Student: The target is a thioredoxin from Actinomycetes: MGVIKSVTDADFSTEVLKSDKPVIVDFWAEWCGPCRQVAPILEEIATEHADKLTVVKLNIDENPATPRDYGVLQIPTLNVYKGGEVVKQIIGAKPKAMLLRELEGII

The starting binder is an antibody Fv: VH: EVQLVQSGAEVKKPGASVKVSCKASGYTFTDYPMHWVRQAPGQGLEWIGGIRLRSGFTVYRRKFQGRVTMTADTSTSTVYMELSSLRSEDTAVYYCARWESDIGLEVWGQGTLVTVSS VL: DVQVTQSPSSLSASVGDRVTITCRSSQSDLLIFLQPDISWYLHKPGKAPQLLIYENNKRASGVPDRFSGSGSGTDFTLTISSLQPEDFATYYCMQESTSKSTFGQGTKVEIK

Computed backbone of the complex, before any changes:
């Protein structure tokens, strides 16, 4: 029921790499307790900054190719894409203020 | 209780390969990445690489790329690290260690001594 | 790959001393948080390494209060407030990343 949509290995290029806005990709899995801590923070950011960025999520168990391509060994991990390139990687569950600080030069 | 139990010590000649095993118990094997770290005599700890066990996806330190292969057998909850083209400088104790999300390398195997000598 | 430098390489201390070890990342990486995540490990010969500190300043389970971590920017510190006989060991910092991790070269703490 949030504003964050799921992406897959099949649609990643269209939804993330070819996006006109910066895209935060939330790499997650059902078994990942800390991933559940990150989700509500990302919903807030996605809602508050909808004009300037897109937030999506990708389940690494269902979509193994994308984490392999981008070297995502640990989760939670947030990759920030701009112009089809990774411009930030953020590991672990971080507070909202820290996430917003990392985004300041990007959005 | 979470445990990582490694295979026994190995003696190899230069140019050979070694395959070290790490059997996990006490947790859901495929949920956590496994890492390998070594220490040569008189040297510090050196991270070798890691593997996501569900997919088999691996990441290696650049200096080991091309010589190291990490694999897993989910039916036996066992991770393997194979190092090929051994040199005397590869003599070390090799550790497996489980990465805990948001914490790090919290659970370690007992170590496996690999000796490379002519 | 990121490089991580520890200081000092070794030190001699007595039981009860306050010991400080520093860790510096030699490479800024724009693909990581503004402040890197550092963990600290203790290692004794013949034993597996032991996690002491994670996320710069959080003690791992079962680690005594005399161990603390601090730091900002690229400079991080492990402090042992009152050295005990069991603390003579080699200490490593490790910079964490979403894929690759890097150990510092280690600091050997020896009995004086």
């Amino acid at each position: 029921m949030g504003v964050i949509k799921s992406v897959t290995d099949a649609d990643f290029s269209t939804e993330v790499l070819k996006s006109d806005k910066p895209v935060i990709v939330d790499f997650w899995a059902e078994w990942c307790g800390p991933c559940r801590q990150v989700a509500p923070i990302l919903e807030e950011i996605a809602t508050e900054h909808a004009d300037k960025l897109t937030v999506v999520k990708l389940n690494i168990d269902e979509n193994p190719a994308t984490p392999r391509d981008y070297g995502v060994l640990q989760i939670p991990t947030l990759n920030v894409y701009k112009g089809g390139e990774v411009v930030k990687q953020i590991i672990g569950a971080k507070p909202k203020a820290m996430l917003l600080r990392e985004l300041e030069g990007i959005i | 209780e979470v445990q990582l139990v490694q295979s026994g010590a190995e003696v190899k000649k230069p140019g050979a390969s070694v395959k070290v095993s790490c059997k996990a118990s006490g947790y859901t094997f495929t949920d956590y990445p496994m890492h390998w770290v070594r220490q040569a005599p008189g040297q510090g700890l050196e991270w070798i690489g890691g593997i996501r066990l569900r997919s088999g996806f691996t990441v290696y330190r650049r200096k080991f790329q091309g010589r190291v292969t990490m694999t897993a057998d989910t039916s036996t909850s066992t991770v393997y690290m194979e190092l090929s083209s051994l040199r005397s400088e590869d003599t070390a104790v090799y550790y497996c260690a489980r990465w805990e999300s948001d914490i790090g390398l919290e659970v370690w195997g007992q170590g496996t001594l690999v000796t490379v000598s002519s | 790959d990121v490089q991580v430098t520890q200081s000092p390489s070794s030190l001699s201390a007595s039981v009860g001393d306050r010991v400080t070890i520093t860790c510096r990342s030699s490479q800024s990486d724009l693909l990581i948080f503004l402040q890197p995540d550092i963990s600290w490990y203790l290692h004794k010969p013949g034993k597996a390494p032991q996690l002491l500190i994670y996320e710069n300043n959080k003690r791992a389970s079962g680690v005594p209060d005399r161990f603390s971590g601090s730091g900002s920017g690229t400079d991080f510190t492990l402090t042992i407030s009152s050295l005990q006989p069991e603390d003579f060991a080699t200490y490593y910092c490790m910079q964490e990343s979403t894929s690759k991790s890097t150990f510092g070269q280690g600091t050997k703490v020896e009995i004086k």

How does it sit?

Tutor: Numbering each chain sequentially, heavy-chain Pro33, Arg52 and Phe57 surround target Leu73, while light-chain Thr98 pairs backbones with target Leu73 and Gln74. Salt bridges join heavy-chain Arg54 to target Asp61 and light-chain Asp37 to target Lys94. Every structure and binding outcome here is computed, not measured.

Student: Does heavy-chain P33A with W99G leave binding increased, decreased or unchanged?

Tutor: Increased, by prediction, so this mutant becomes the incumbent on which the next is built. Heavy-chain Ala33 keeps proline's contact with target Leu73, while Gly99 only grazes target Gln74, where tryptophan packed. Heavy-chain Val59 now reaches target Leu73, and heavy-chain Asp102 reaches target Pro76. Removing bulk may let the loops settle closer, though neither replacement can claim sole credit.

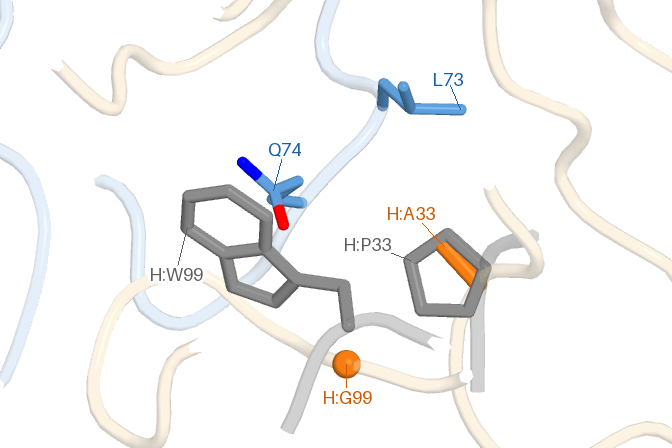
Heavy-chain P33A and W99G beside target Leu73 and Gln74, with old side chains gray, new ones orange and target residues blue. Each close-up shows one of several predicted models, with close polar atoms joined by dashes; the description keeps to bonds found in a majority of the models.

Student: Light-chain L34V with T98I: keep or toss?

Tutor: Toss; predicted binding worsens. Light-chain Ile98 preserves the backbone pairing but lacks the hydroxyl that bonded to target Thr77. The shorter light-chain Val34 scarcely reaches target Gln89, and its neighbours lose their backbone bonds there. Either loss could matter.

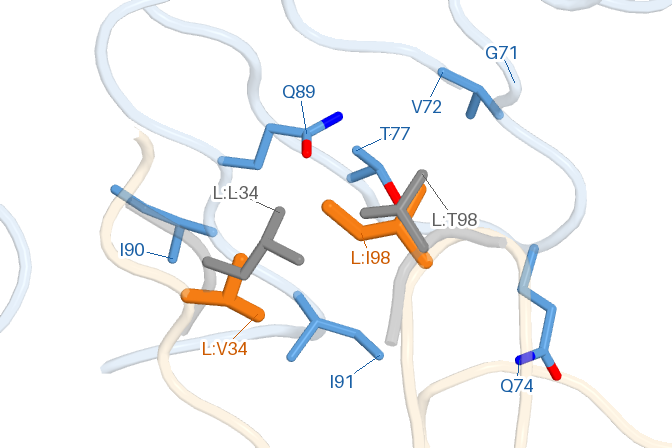
Light-chain T98I and L34V near target Thr77, Gln89 and Ile91.

Student: Does heavy-chain S101L with light-chain T98Q bind more poorly than the incumbent, as my colleague thinks?

Tutor: Yes, far more poorly in the prediction. In the incumbent, heavy-chain Ser101 hydrogen-bonds to the backbone of target Ile75, and light-chain Thr98 to target Thr77. Longer side chains may not fit there, but the mutant has no reliable placement to inspect.

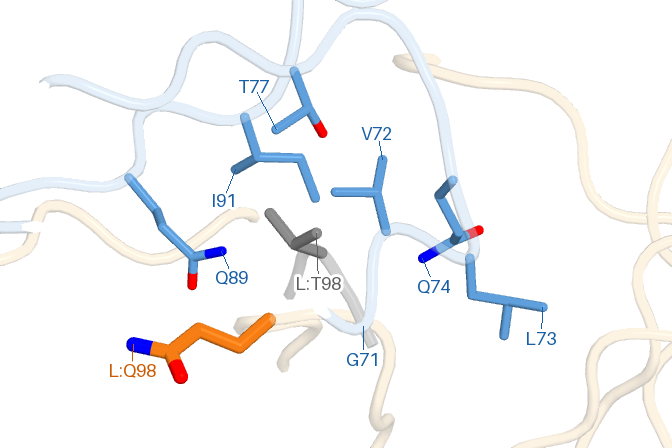
Light-chain T98Q, laid onto the incumbent's pose, near target Gln74, Thr77 and Gln89.

Student: Would heavy-chain G50V with light-chain D37F be a step backward?

Tutor: Yes, modelled binding worsens sharply. Phenylalanine cannot keep aspartate's salt bridge to target Lys94, and valine adds bulk where glycine just brushes target Leu73. With no trustworthy pose, both remain suspects.

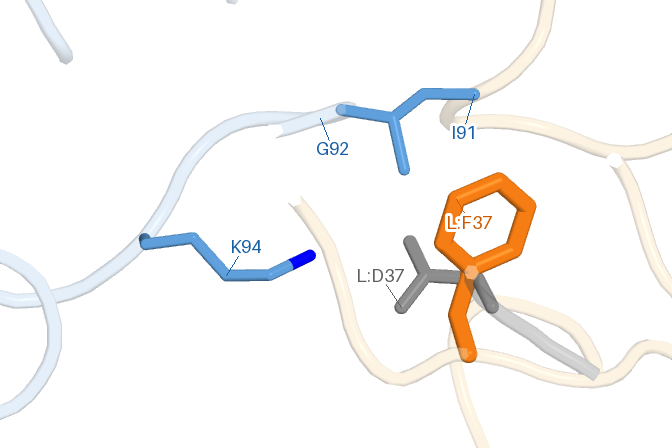
Light-chain D37F, laid onto the incumbent's pose, near target Ile91 and Lys94.

Student: What affinity change is expected for heavy-chain R52Y with R54W?

Tutor: A large predicted decrease. Heavy-chain Arg52 lies against target Ile60 and Leu73, bonding to the latter's backbone, while heavy-chain Arg54 pairs with target Asp61. Neutral rings probably cannot replace arginine's flexible reach and charge, though the mutant's placement is uncertain.

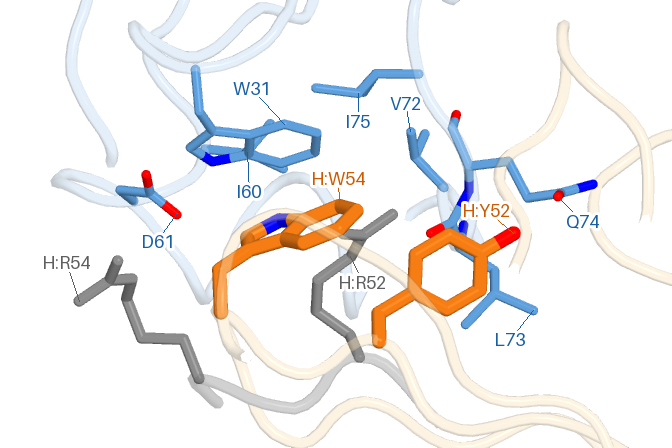
Heavy-chain R52Y and R54W, laid onto the incumbent's pose, near target Ile60, Asp61 and Leu73.

Student: Classify the effect on binding of heavy-chain R52F with light-chain S99P.

Tutor: Greatly decreased, as computed, with no dependable pose. Phenylalanine cannot donate arginine's hydrogen bond to target Leu73. Light-chain Ser99 hardly meets the target, but proline might distort the backbone pairing next door.

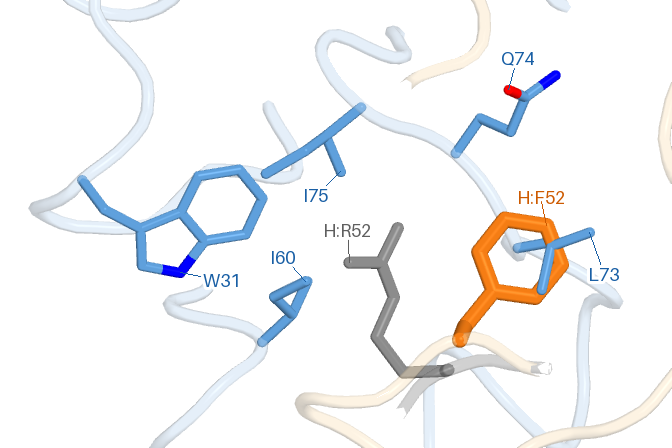
Heavy-chain R52F, laid onto the incumbent's pose, near target Trp31, Ile60 and Leu73.

Student: Light-chain L34S with D37N: keep or toss?

Tutor: Keep; predicted binding improves, making this the incumbent. Light-chain Ser34 meets target Glu102, whereas leucine lay against target Gln89. Light-chain Asn37 trades the salt bridge with target Lys94 for a hydrogen bond and adds contact with target Ile91. The loop gives up two backbone bonds to target Gln89, while light-chain Gln35 reaches target Met98. A neutral amide may better suit this partly hydrophobic patch, but the replacements' effects are not separated.

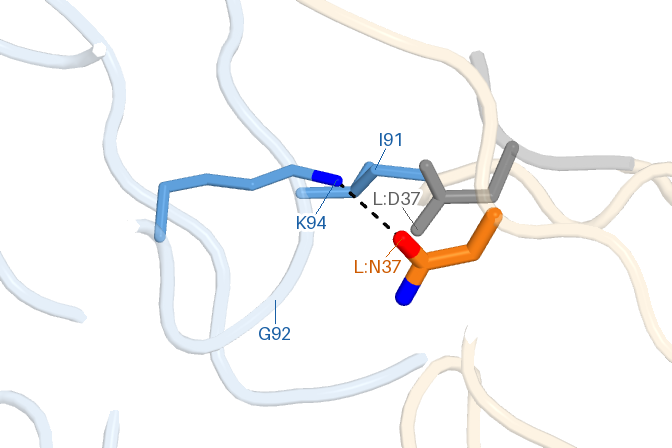
Light-chain D37N beside target Ile91, Gly92 and Lys94.

Student: Is it true, as my colleague suspects, that light-chain S97H with T98N weakens binding?

Tutor: Yes, the predicted drop is large. Light-chain Ser97 and Thr98 both hold target Gln74 through their backbones, and the threonine also holds target Leu73. Histidine and asparagine lose those bonds and only skim the surface around target Ile91, suggesting that the loop slips.

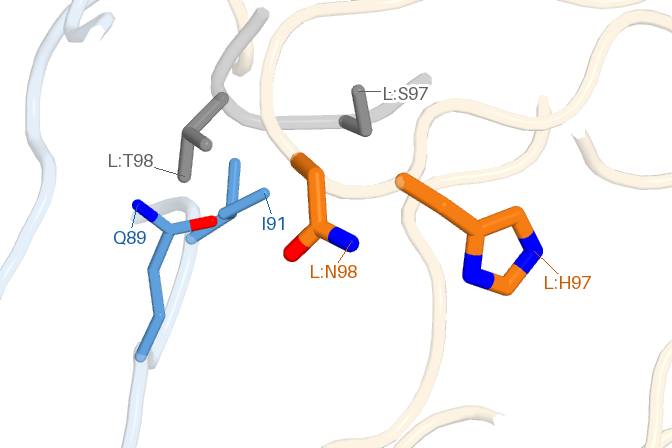
Light-chain S97H and T98N near target Gln89 and Ile91, with the old binder laid onto the new pose.

Student: Would light-chain Q35E with T98N be a step backward?

Tutor: Yes, computed binding worsens. Light-chain Glu35 still touches target Met98 but loses glutamine's backbone bond to target Lys94. Light-chain Asn98 bonds to target Gln89, yet again lacks the pairing with target Leu73 and Gln74. Threonine's branched shape may help hold that backbone extended.

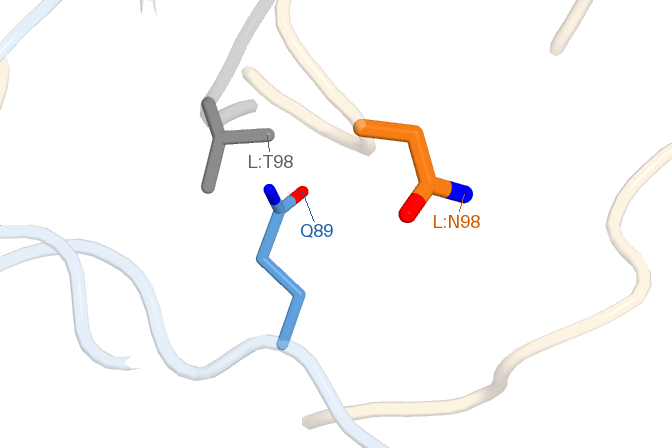
Light-chain T98N near target Gln89, with the old binder laid onto the new pose.

Student: What is the expected affinity change for light-chain P36L with S99T?

Tutor: A predicted decrease. Leucine loses proline's faint touch on target Lys94, while threonine meets target Gly71 more fully than serine. These small shifts do not explain the result.

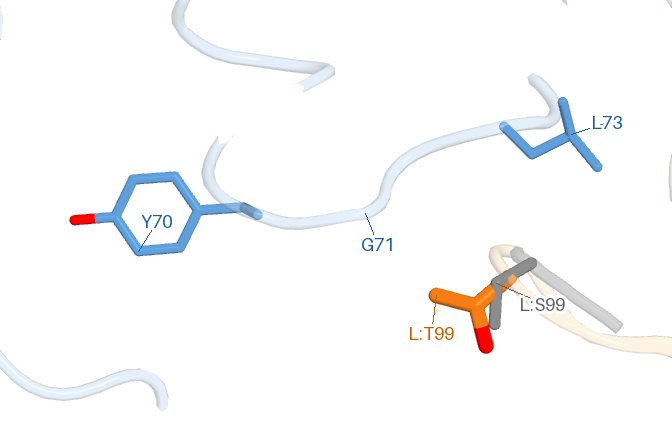
Light-chain S99T beside target Tyr70, Gly71 and Leu73.

Student: Heavy-chain D102N with light-chain T98N: is binding increased, decreased or unchanged?

Tutor: Decreased, as modelled. Heavy-chain Asn102 retains aspartate's contacts, including the bond to the backbone of target Ala93. Light-chain Asn98 loses the backbone pairing and nearly all its packing, so it seems the likelier cause.

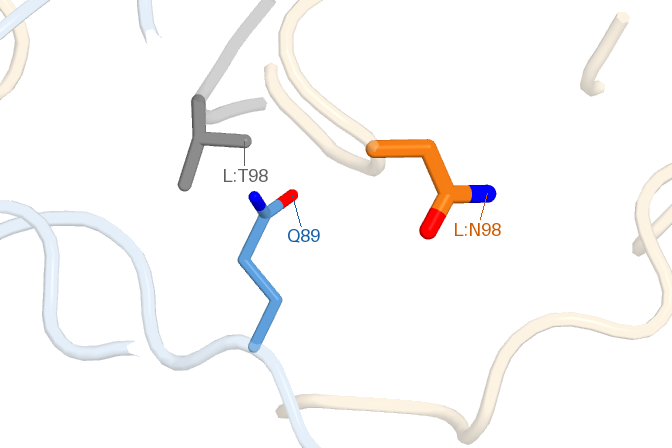
Light-chain T98N beside target Gln89, with the old binder laid onto the new pose.

Student: Heavy-chain S55L with light-chain L31F: keep or toss?

Tutor: Toss; predicted binding is much worse. Heavy-chain Leu55 rests on target Asp61 and Pro64, where serine hardly reached, and light-chain position 31 stays peripheral. Meanwhile heavy-chain Tyr32 and His35 lose their packing against target Trp31 and Gln74, respectively. The added bulk may nudge the binder off its seat.

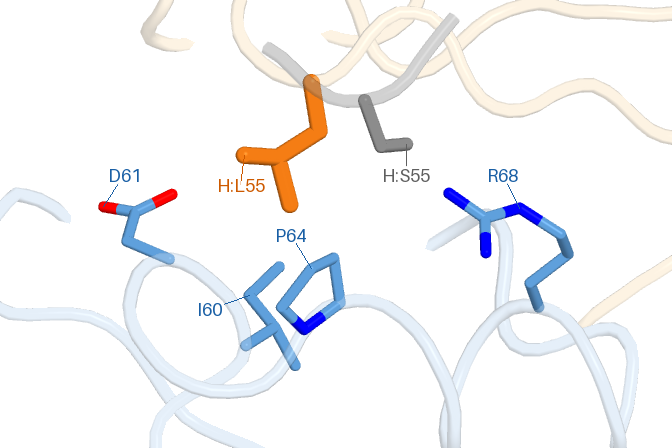
Heavy-chain S55L beside target Asp61, Pro64 and Arg68.

Student: My colleague thinks heavy-chain D31F with R54K binds more poorly than the incumbent. Is that so?

Tutor: No, predicted binding is comparable, and the incumbent stays. Heavy-chain Phe31 keeps the contact with target Trp31 and removes a negative charge near target Asp61. Heavy-chain Lys54 still touches that aspartate but loses arginine's salt bridge. A gain and a loss may cancel.

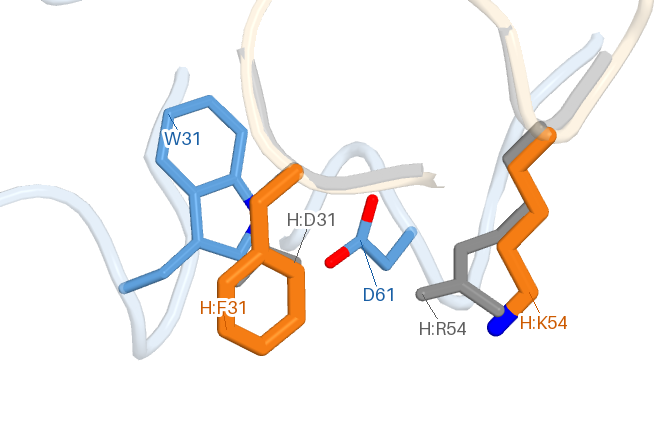
Heavy-chain D31F and R54K beside target Trp31 and Asp61.

Student: Would heavy-chain E100D with light-chain S34A be a step backward?

Tutor: Yes, a long one by prediction. The shorter heavy-chain Asp100 keeps its bond to the backbone of target Ile75 but leaves target Trp31 for Gln74, and heavy-chain Ser101 loses its bond to that glutamine. Light-chain Ala34 meets target Gln89 instead of Glu102. Glutamate's reach, serine's hydroxyl or both may matter.

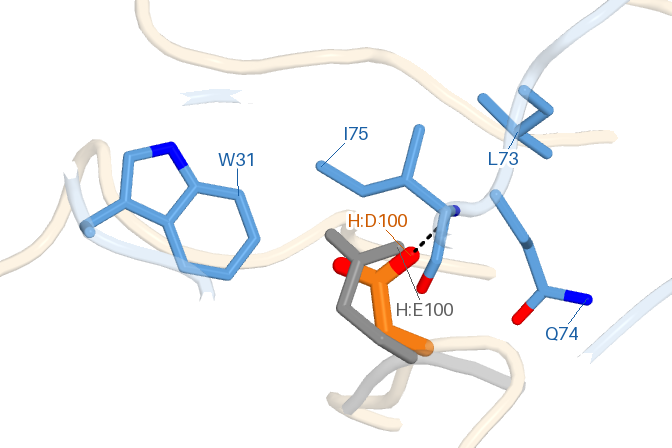
Heavy-chain E100D beside target Trp31, Gln74 and Ile75.

Student: What affinity change is expected from heavy-chain F57P with D102R?

Tutor: A steep computed decrease, with no convincing pose. Proline removes a ring that covers target Arg68, Gly71 and Leu73. Arginine brings length and opposite charge where aspartate nestles against target Pro34, Pro76 and Gly92 and bonds to the backbone of target Ala93. Either could be responsible.

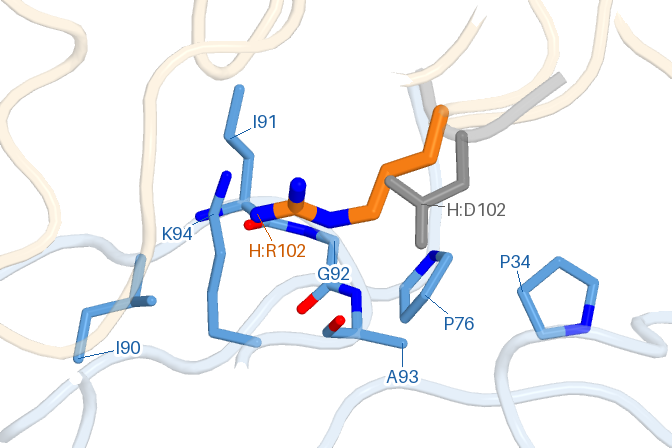
Heavy-chain D102R, laid onto the incumbent's pose, near target Pro34, Pro76, Gly92 and Ala93.

Student: Classify the binding effect of light-chain I32V with S99Y.

Tutor: Strongly decreased, the prediction says. Valine swaps isoleucine's packing against target Lys88 for a backbone bond with target Gln89. Tyrosine lies against target Gly71 and Gln89, whereas serine made little contact. Nothing here clearly accounts for so large a drop.

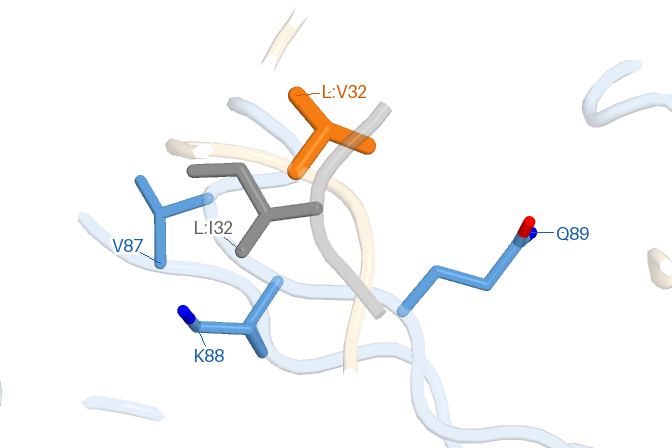
Light-chain I32V beside target Val87, Lys88 and Gln89.

Student: Light-chain S97L with T98S: keep or toss?

Tutor: Toss; modelled binding falls greatly. Both positions lose their backbone bonds to the target's Leu73–Gln74 stretch, and heavy-chain Asp102 loses its bond to target Ala93. Light-chain Ser98 also lacks threonine's packing, suggesting that a hydroxyl alone is insufficient, although the leucine may share the blame.

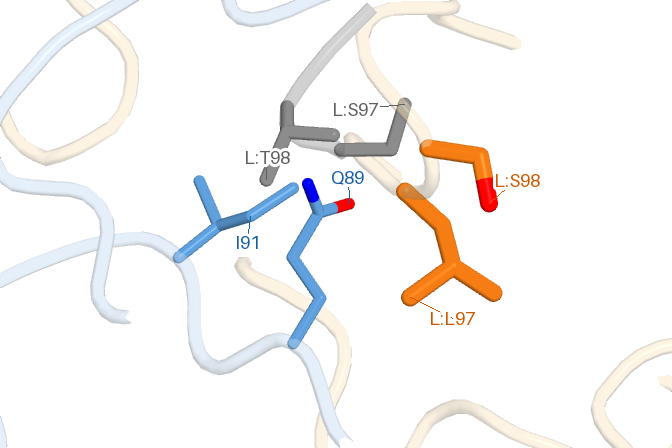
Light-chain S97L and T98S near target Gln89 and Ile91, with the old binder laid onto the new pose.

Student: Which design is best overall?

Tutor: The one carrying heavy-chain P33A and W99G with light-chain L34S and D37N. It has a confidently modelled interface and is predicted to bind far better than the start: VH: EVQLVQSGAEVKKPGASVKVSCKASGYTFTDYAMHWVRQAPGQGLEWIGGIRLRSGFTVYRRKFQGRVTMTADTSTSTVYMELSSLRSEDTAVYYCARGESDIGLEVWGQGTLVTVSS VL: DVQVTQSPSSLSASVGDRVTITCRSSQSDLLIFSQPNISWYLHKPGKAPQLLIYENNKRASGVPDRFSGSGSGTDFTLTISSLQPEDFATYYCMQESTSKSTFGQGTKVEIK

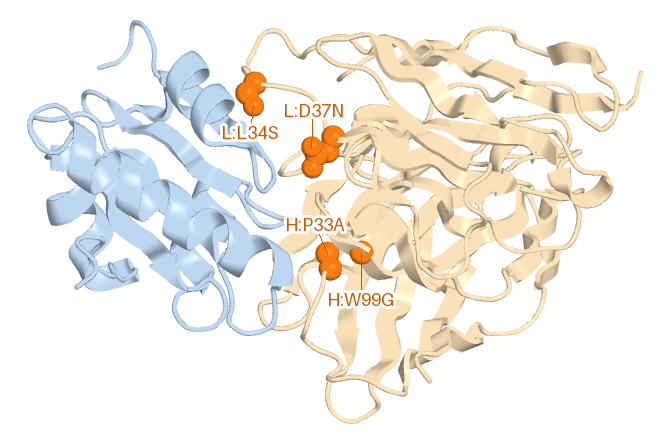
The whole final complex, with the target pale blue, the binder pale orange and side chains that differ from the start as orange spheres.

Student: What does this target want from a binder?

Tutor: The predictions favor a hold on the target's Leu73–Ile75 backbone from both chains, though paired replacements make each position's preference an inference. On the heavy chain, they favor small residues at 33 and 99, arginine's reach at 52, an aromatic ring at 57, and polar Glu100, Ser101 and Asp102 for hydrogen bonds. Heavy-chain position 54 suits a positive side chain facing target Asp61.

On the light chain, they favor Ser97 beside the branched, hydroxyl-bearing Thr98, a small polar residue at 34, and an amide at 37 facing target Ile91 and Lys94. They disfavor rings at heavy-chain 52, and every mutant that replaces light-chain Thr98 or enlarges its neighbours. Extra peripheral contact appears a poor trade for disturbing the central hydrogen bonds and packing.